User: How does this antibody Fv sit on its target, a ZZ-type domain-containing protein from Xanthomonadaceae?

Target: MRHAQVPVFPCDICGTRCKAGAGVHGFQRIPGYDLIVCRNCFQTNHDGWAPMHEEAFENHLALKDIRLPARNAQGWYPREP

Starting design: VH: QVQLVQSGAEVKKPGSSVKVSCKASGGTIRNSIISWVRQAPGQGLEWMGWILPVQGAANYAQKFQGRVIITADESSNTAYMELNSLKSEDTAVYYCAKQLVVYLSDDDGYYTFVLNIWGQGTMVTVSS VL: DIVLTQTPLSLPVSLGDQASISCRSSQSLQESKRNSRLHWYLQKPGQSPKLLIYKLSERASGVPDRFSGSGSGTDFTLKISRVEAEDLGVYFCSQGERDGRLTFGAGTKLELK

Predicted structure:
Amino acid sequence: MRHAQVPVFPCDICGTRCKAGAGVHGFQRIPGYDLIVCRNCFQTNHDGWAPMHEEAFENHLALKDIRLPARNAQGWYPREP
Amino acid sequence: QVQLVQSGAEVKKPGSSVKVSCKASGGTIRNSIISWVRQAPGQGLEWMGWILPVQGAANYAQKFQGRVIITADESSNTAYMELNSLKSEDTAVYYCAKQLVVYLSDDDGYYTFVLNIWGQGTMVTVSS
Amino acid sequence: DIVLTQTPLSLPVSLGDQASISCRSSQSLQESKRNSRLHWYLQKPGQSPKLLIYKLSERASGVPDRFSGSGSGTDFTLKISRVEAEDLGVYFCSQGERDGRLTFGAGTKLELK
Repeated sequence: MRHAQVPVFPCDICGTRCKAGAGVHGFQRIPGYDLIVCRNCFQTNHDGWAPMHEEAFENHLALKDIRLPARNAQGWYPREP
Repeated sequence: QVQLVQSGAEVKKPGSSVKVSCKASGGTIRNSIISWVRQAPGQGLEWMGWILPVQGAANYAQKFQGRVIITADESSNTAYMELNSLKSEDTAVYYCAKQLVVYLSDDDGYYTFVLNIWGQGTMVTVSS
Repeated sequence: DIVLTQTPLSLPVSLGDQASISCRSSQSLQESKRNSRLHWYLQKPGQSPKLLIYKLSERASGVPDRFSGSGSGTDFTLKISRVEAEDLGVYFCSQGERDGRLTFGAGTKLELK
């Protein structure tokens, strides 16, 4: 009997491995950035992408041909576009 | 500050494969875009592909699609380029380079890319 | 795909000459009035290529001001106001696409007469 394999994705920001599937995975999609991030990155960056994540975020957007958003009032890129 | 040091020269027979390493020091490659470029003797530069190690995402030039595999090992801070089914025309110096995103204007959010830091190159000779 | 055509392929000079190298793209590289995704690299004999000028006219760190880049649309020029011995080598124009793809011109060899 074959077992279904659940696809595994690295978090686009921190590289933490996430499993796809309803209710099992700590990940979130951010469609406007074409990002798939772990739940921890989603939750801890609710007020914008912290400076330690800027290189990964900027590189991701550039490689996806997505426009860099304006920084928010704190000087950080918004979590959502 | 970041330096890229590549593995040594290789002599290969047609039909074999080569895997060139590119070790970074003075910074991690995890969040960086690493590109591979080759240069046949007396010829110009030819982009082969890039990798973004944190995502495991890679993109290849159409000419090399199906023959090249670009990988990274974050624990050793090393990127790799493997070229399969080697032919004599694959004789070249292979470079790794850190690909930098540069902004065309702060107001516009437009991007381009340059290769800011280069490895020393690895000569691969394919001969029978 | 974008093709970059450099002329001349070989440029013999004497030290102290002004040198001019042309790069033409198959599609516009203009991103704004002042910015283009056209870049220049220098490969000195026996060395890896090094970034020389990026975004049309911005000199990379340590690049002397005798190097200047200009152009618009599809036509671009690198000028060296007074060639020095350390300027000899092969000059490549390059462009970076928004999806991270890179292209290079065939190169212009700057060499002594």

Advisor: Every structure and outcome here is computed, with no experimental check. Numbering is sequential along each chain, and residues without a heavy-chain or light-chain label belong to the target.

The Fv lies against a target helix. Heavy-chain I33, W50, L52 and F113 gather around L63, while heavy-chain V101, Y111 and F113 cover A62. On one side, CDR-H2 meets the loop carrying D12 and C14. On the other, CDR-H3 and CDR-L3 reach the loop from D65 to L68. This design is the first template, meaning the best so far, against which each mutant is compared.

User: What happens with heavy-chain R30→Q + light-chain R98→W?

Advisor: The first arginine hydrogen-bonds to the C14 backbone, and the second forms a salt bridge with D65. The mutant scores far below the template. It has no reliable pose, possibly because two polar anchors are disturbed together.

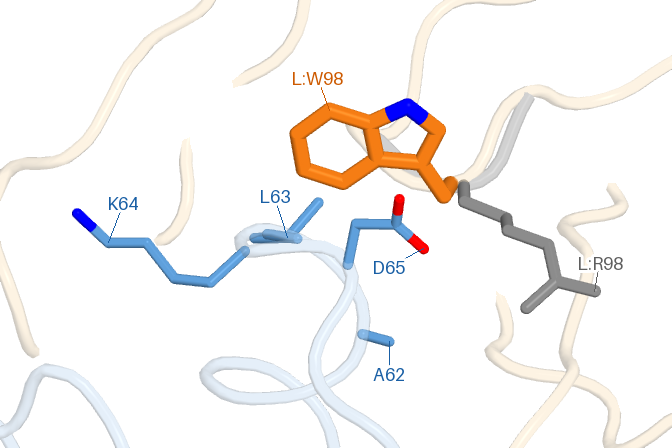
Light-chain R98→W on the template's pose near target L63 and D65, with the old side chain gray, the new orange and target residues blue. These views use one predicted model apiece and draw its polar contacts as dashes; the text goes by what most predictions agree on, which may be fewer bonds.

User: And heavy-chain V54→H + Q55→D?

Advisor: The valine rests on C14, while the glutamine hydrogen-bonds to H60 and the D12 backbone. Predicted affinity is much lower. The placement becomes uncertain, but an aspartate near D12 could plausibly cause repulsion.

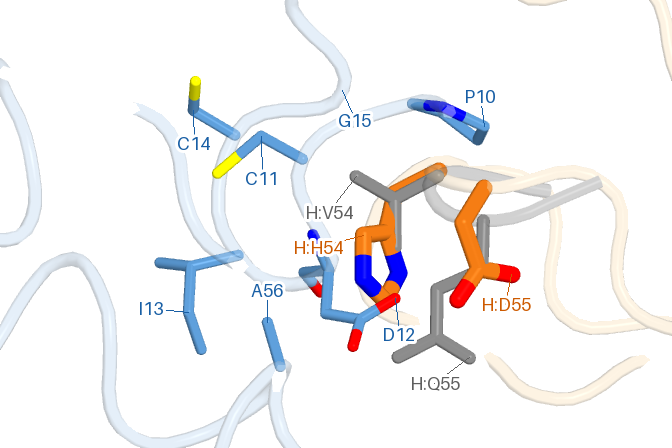
Heavy-chain V54→H + Q55→D on the template's pose, beside target D12 and C14.

User: What about heavy-chain V54→T + Y111→D?

Advisor: These residues touch C14 and A62, respectively. The mutant ranks far worse, with no dependable pose. Both changes put more polar groups at packing sites, where shedding water may be costly.

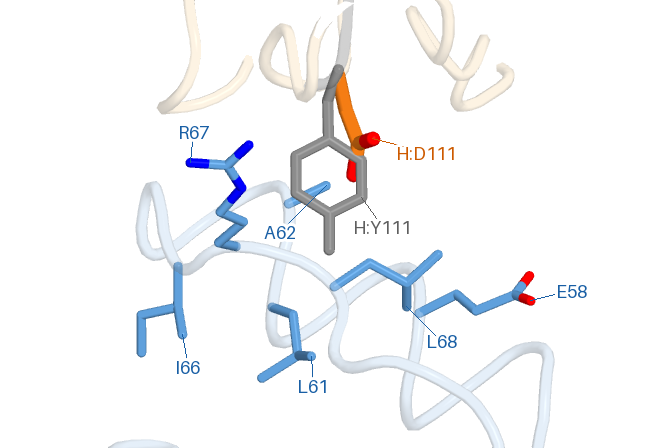
Heavy-chain Y111→D on the template's pose, near target E58 and A62.

User: How does heavy-chain Y103→A + Y111→R fare?

Advisor: The first tyrosine lies against E58 and L68, the second against A62. The modelled interface deteriorates sharply. The arginine pairs with D65 and hydrogen-bonds to the A62 and I66 backbones, but the alanine makes no lasting contact, and some contacts with E55 and C14 disappear elsewhere. The new polar bonds apparently cannot offset those losses.

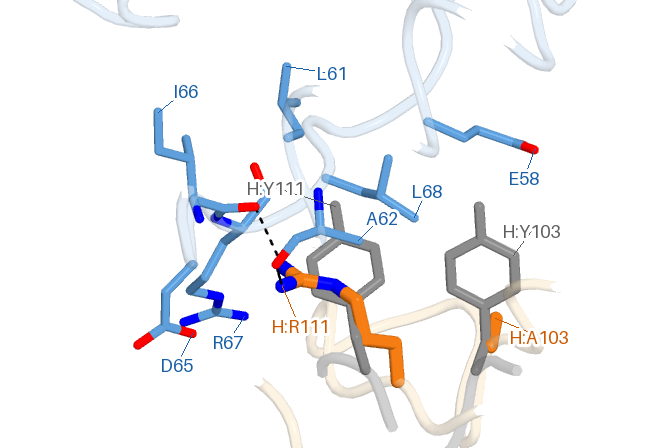
Heavy-chain Y103→A + Y111→R with target E58, A62, D65 and L68.

User: And heavy-chain N31→P + light-chain R98→K?

Advisor: The asparagine sits against E55 and A56, its backbone bonded to N59, and the arginine pairs with D65. This mutant scores above the template and replaces it. Proline keeps the asparagine's contacts, lysine touches D65 without the salt bridge, and heavy-chain Y103 leaves E58. Contacts alone do not explain the gain, though proline may steady CDR-H1 in a suitable shape.

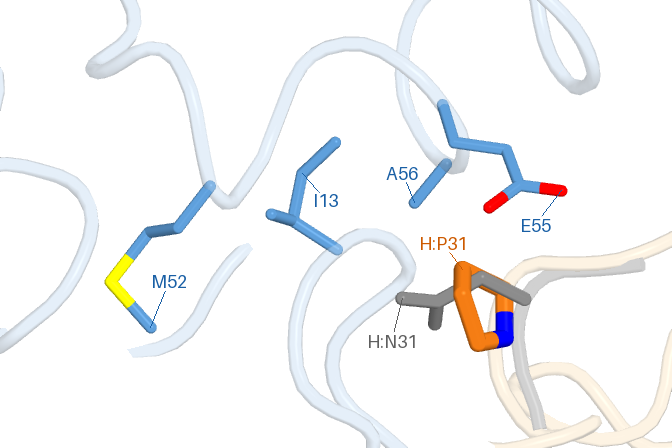
Heavy-chain N31→P beside target E55 and A56.

User: What about heavy-chain S32→I + light-chain S32→E?

Advisor: The heavy-chain serine hydrogen-bonds to E55, while the light-chain one has no stable contact. The ranking is about level, so the template stays. Isoleucine only grazes E55 and N59, and glutamate remains unengaged, suggesting that the serine's hydrogen bond is dispensable.

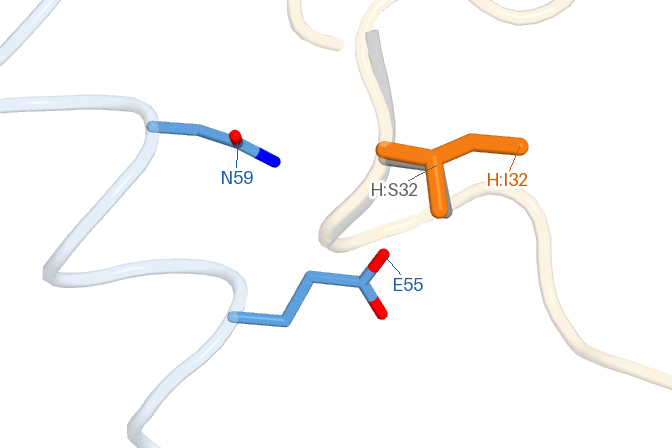
Heavy-chain S32→I near target E55 and N59.

User: What does heavy-chain D108→P + G109→D do?

Advisor: The original aspartate's backbone bonds to R67, and the glycine brushes R67 and L68. The mutant underperforms badly in silico. Proline lies against R67 and L68 and the new aspartate pairs with R67, but the pose shifts and light-chain K98 loses D65. Both changes restrict the backbone, which may distort the loop.

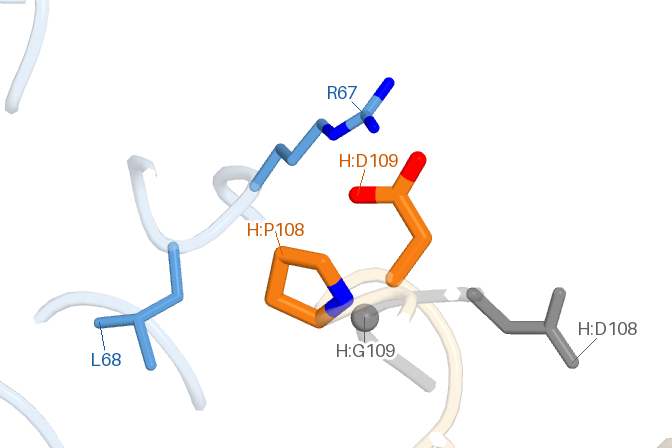
Heavy-chain D108→P + G109→D near target R67 and L68, with the template laid onto the mutant's pose.

User: And heavy-chain I33→P + Y110→K?

Advisor: The isoleucine presses against N59 and L63, while the tyrosine scarcely reaches R67. Predicted affinity is far lower, and no clear pose emerges. Proline may disrupt the backbone supporting the cluster around L63, although the lysine could also contribute.

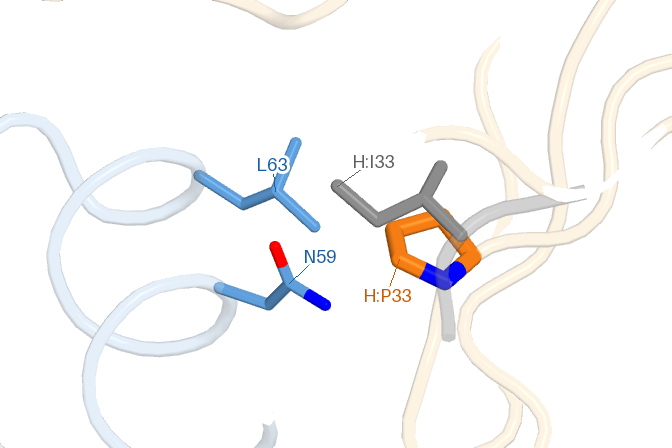
Heavy-chain I33→P with target N59 and L63.

User: How about heavy-chain V101→P + D107→L?

Advisor: The valine covers A62, and the aspartate skims R67. The modelled interface improves, and both changes enter the template. Proline still covers A62, while leucine has no lasting contact. Nearby, heavy-chain Y103 gains packing with R67 and a hydrogen bond to the L68 backbone, and the backbone of heavy-chain Y110 bonds to D65. Heavy-chain Y111 gives up bonds to A62 and D65. The benefit probably comes from reshaping CDR-H3, though neither change is tested alone.

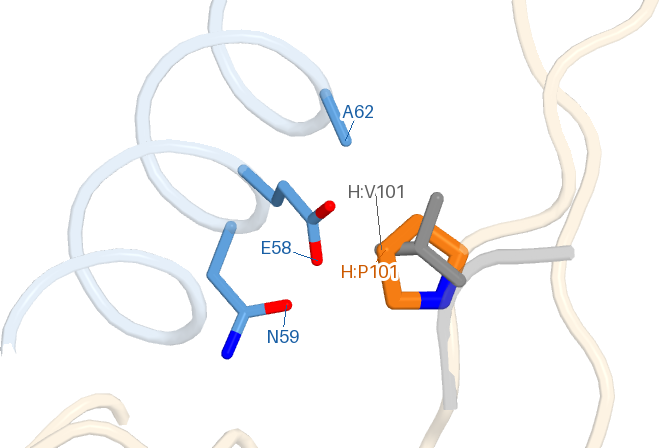
Heavy-chain V101→P beside target E58, N59 and A62.

User: What happens with heavy-chain S32→M + Y103→W?

Advisor: The serine bonds to E55, while the tyrosine lies along R67 and L68 and bonds to the latter's backbone. The mutant ranks much worse and cannot be placed reliably. Since the serine tolerates isoleucine, suspicion falls more on tryptophan, which is bulkier than tyrosine and lacks its hydroxyl.

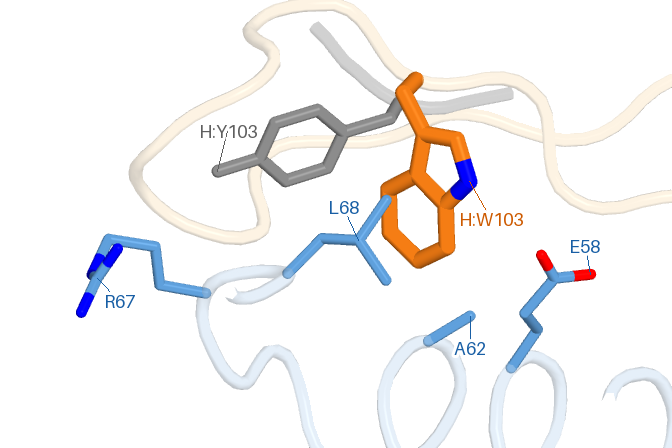
Heavy-chain Y103→W on the template's pose, near target R67 and L68.

User: And heavy-chain L107→G + Y111→A?

Advisor: The leucine is unengaged, whereas the tyrosine now touches L61, A62, D65 and I66 and bonds to the I66 and L68 backbones. Predicted affinity is essentially unchanged, and the template is kept. Alanine retains only A62, and glycine grazes R67. Heavy-chain Y103 and Y110 lose their recent gains, but heavy-chain G109 forms a backbone-to-backbone bond with L68. A more flexible loop may compensate for the missing ring.

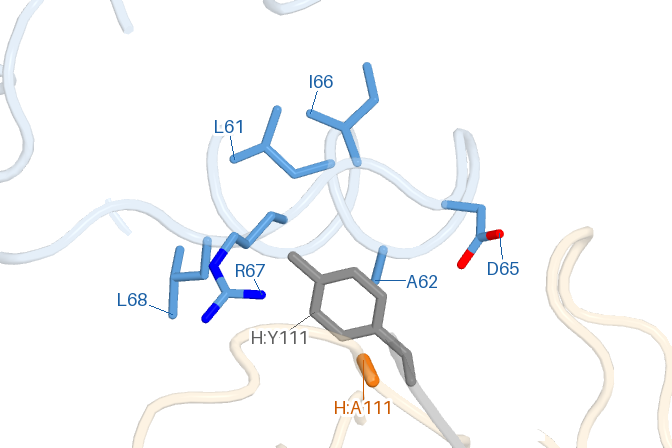
Heavy-chain Y111→A with target L61, A62, D65 and I66.

User: What about heavy-chain I33→Y + G109→T?

Advisor: The isoleucine meets N59 and L63, and the glycine lightly touches D65. The mutant scores well below the template, without a trustworthy pose. Tyrosine may overcrowd a closely fitted site, and threonine may resist a turn that glycine allows.

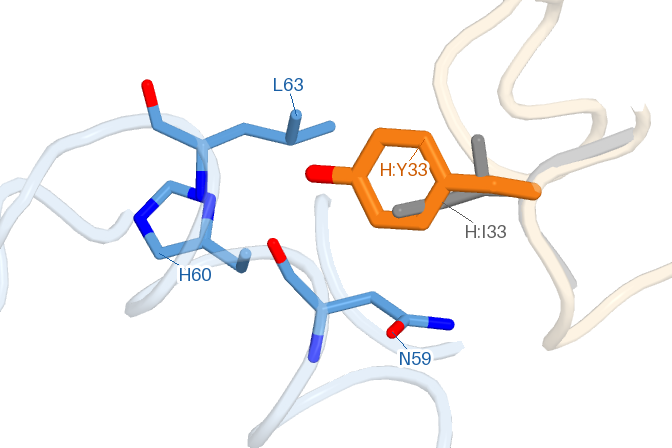
Heavy-chain I33→Y on the template's pose, near target N59, H60 and L63.

User: How does heavy-chain P101→E + light-chain G100→R do?

Advisor: The proline rests on A62, and the glycine just reaches L63. The mutant ranks far worse and adopts a different pose. Glutamate merely brushes Q5. Arginine contacts F9, I36 and the D34 backbone and pairs with D12, but sits near the positive K64. Large charged groups probably fit poorly against the nonpolar A62 and L63.

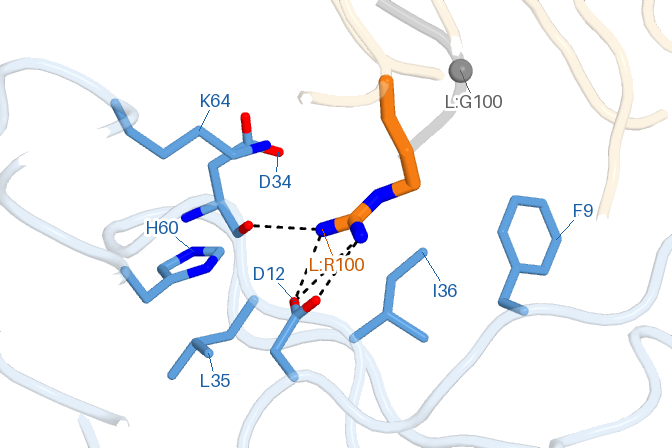
Light-chain G100→R near target F9, D12 and K64, with the template laid onto the mutant's pose.

User: And heavy-chain I33→L + Y111→N?

Advisor: The isoleucine contacts N59 and L63, and the tyrosine spans the helix end and following loop. Predicted affinity is much lower, with no settled pose. Since alanine can replace this tyrosine in another mutant, losing the ring seems an incomplete explanation. Leucine's different branching or asparagine's polarity may matter more.

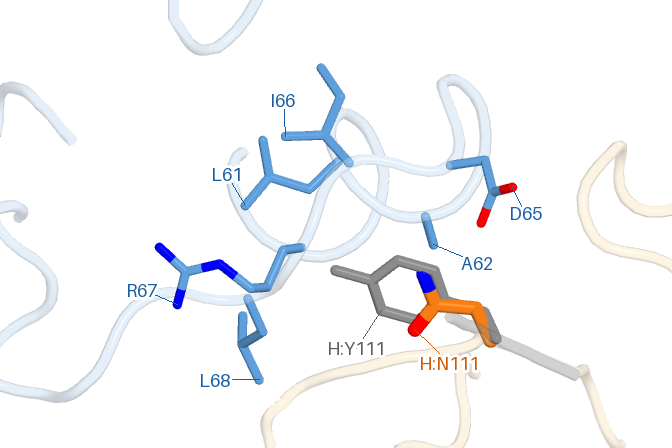
Heavy-chain Y111→N on the template's pose, near target A62, D65 and I66.

User: What does heavy-chain V54→L + Y110→P do?

Advisor: The valine touches C14, while the tyrosine lies along D65, I66 and R67, its backbone bonded to D65. The modelled interface deteriorates greatly. Leucine spreads across D12 to G15, but proline makes no stable contact. Heavy-chain Q55 loses its bond to D12, and heavy-chain Y103 moves toward E58, losing its bond to L68. A new salt bridge from heavy-chain D108 to R67 apparently cannot make up for disturbing both flanks.

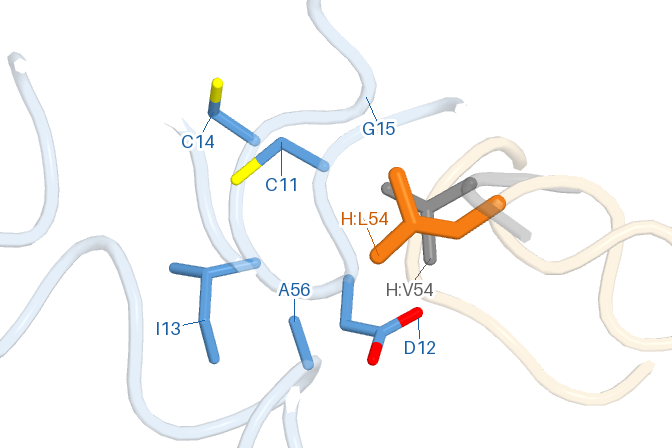
Heavy-chain V54→L beside target D12, I13, C14 and G15.

User: And heavy-chain P31→L + Y110→I?

Advisor: The proline contacts E55, A56 and N59, and the tyrosine lines D65 to R67. In silico, the mutant underperforms by a wide margin. Leucine keeps E55 and N59 but loses A56, isoleucine disengages, and heavy-chain Y103 and Y111 shed contacts. The lost tyrosine may help organize CDR-H3, since all its replacements fare poorly, though each comes with another change.

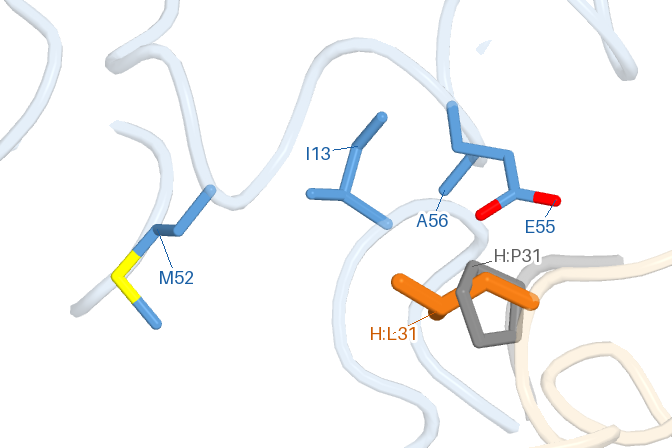
Heavy-chain P31→L near target E55 and A56.

User: Which design is best overall?

Advisor: The template carrying heavy-chain N31→P + V101→P + D107→L + light-chain R98→K ranks far better than the start and has a confidently predicted interface. In that model, light-chain K98 does form a salt bridge with D65, as does the unchanged heavy-chain K98 with E55.

Final design: VH: QVQLVQSGAEVKKPGSSVKVSCKASGGTIRPSIISWVRQAPGQGLEWMGWILPVQGAANYAQKFQGRVIITADESSNTAYMELNSLKSEDTAVYYCAKQLPVYLSDLDGYYTFVLNIWGQGTMVTVSS VL: DIVLTQTPLSLPVSLGDQASISCRSSQSLQESKRNSRLHWYLQKPGQSPKLLIYKLSERASGVPDRFSGSGSGTDFTLKISRVEAEDLGVYFCSQGEKDGRLTFGAGTKLELK

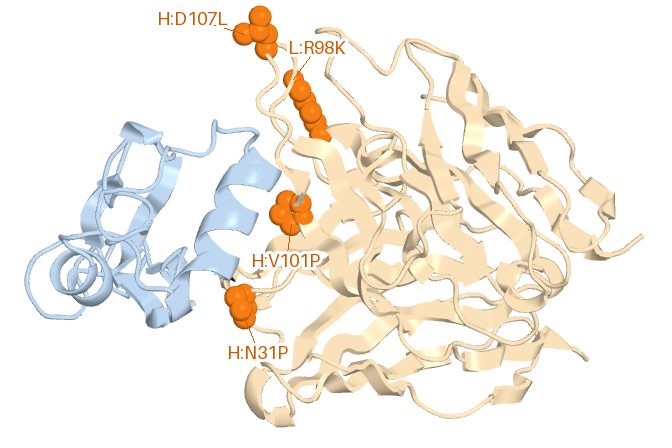
The whole final complex, with the target pale blue, the binder pale orange and side chains that differ from the start as orange spheres.

User: What does this target want from a binder?

Advisor: The predictions favor a closely fitted nonpolar core over A62 and L63, built from heavy-chain I33, W50, L52, P101 and F113. On one flank, they favor compact heavy-chain V54 and hydrogen-bonding heavy-chain R30 and Q55 against the D12 to C14 loop. On the other, they favor tyrosines at heavy-chain 103 and 110 along D65 to L68. Lysines suit the acidic E55 and D65, and prolines at heavy-chain 31 and 101 may hold the loops in shape.

Because the changes come in pairs, these preferences are inferences. Heavy-chain 32 and 107 appear to allow some variety, and heavy-chain 111 can accept alanine, though mutants with a charge or asparagine there rank poorly. The predictions disfavor reshaping heavy-chain I33, placing charges against the core or an acid beside D12, and replacing heavy-chain G109, even when that adds a salt bridge.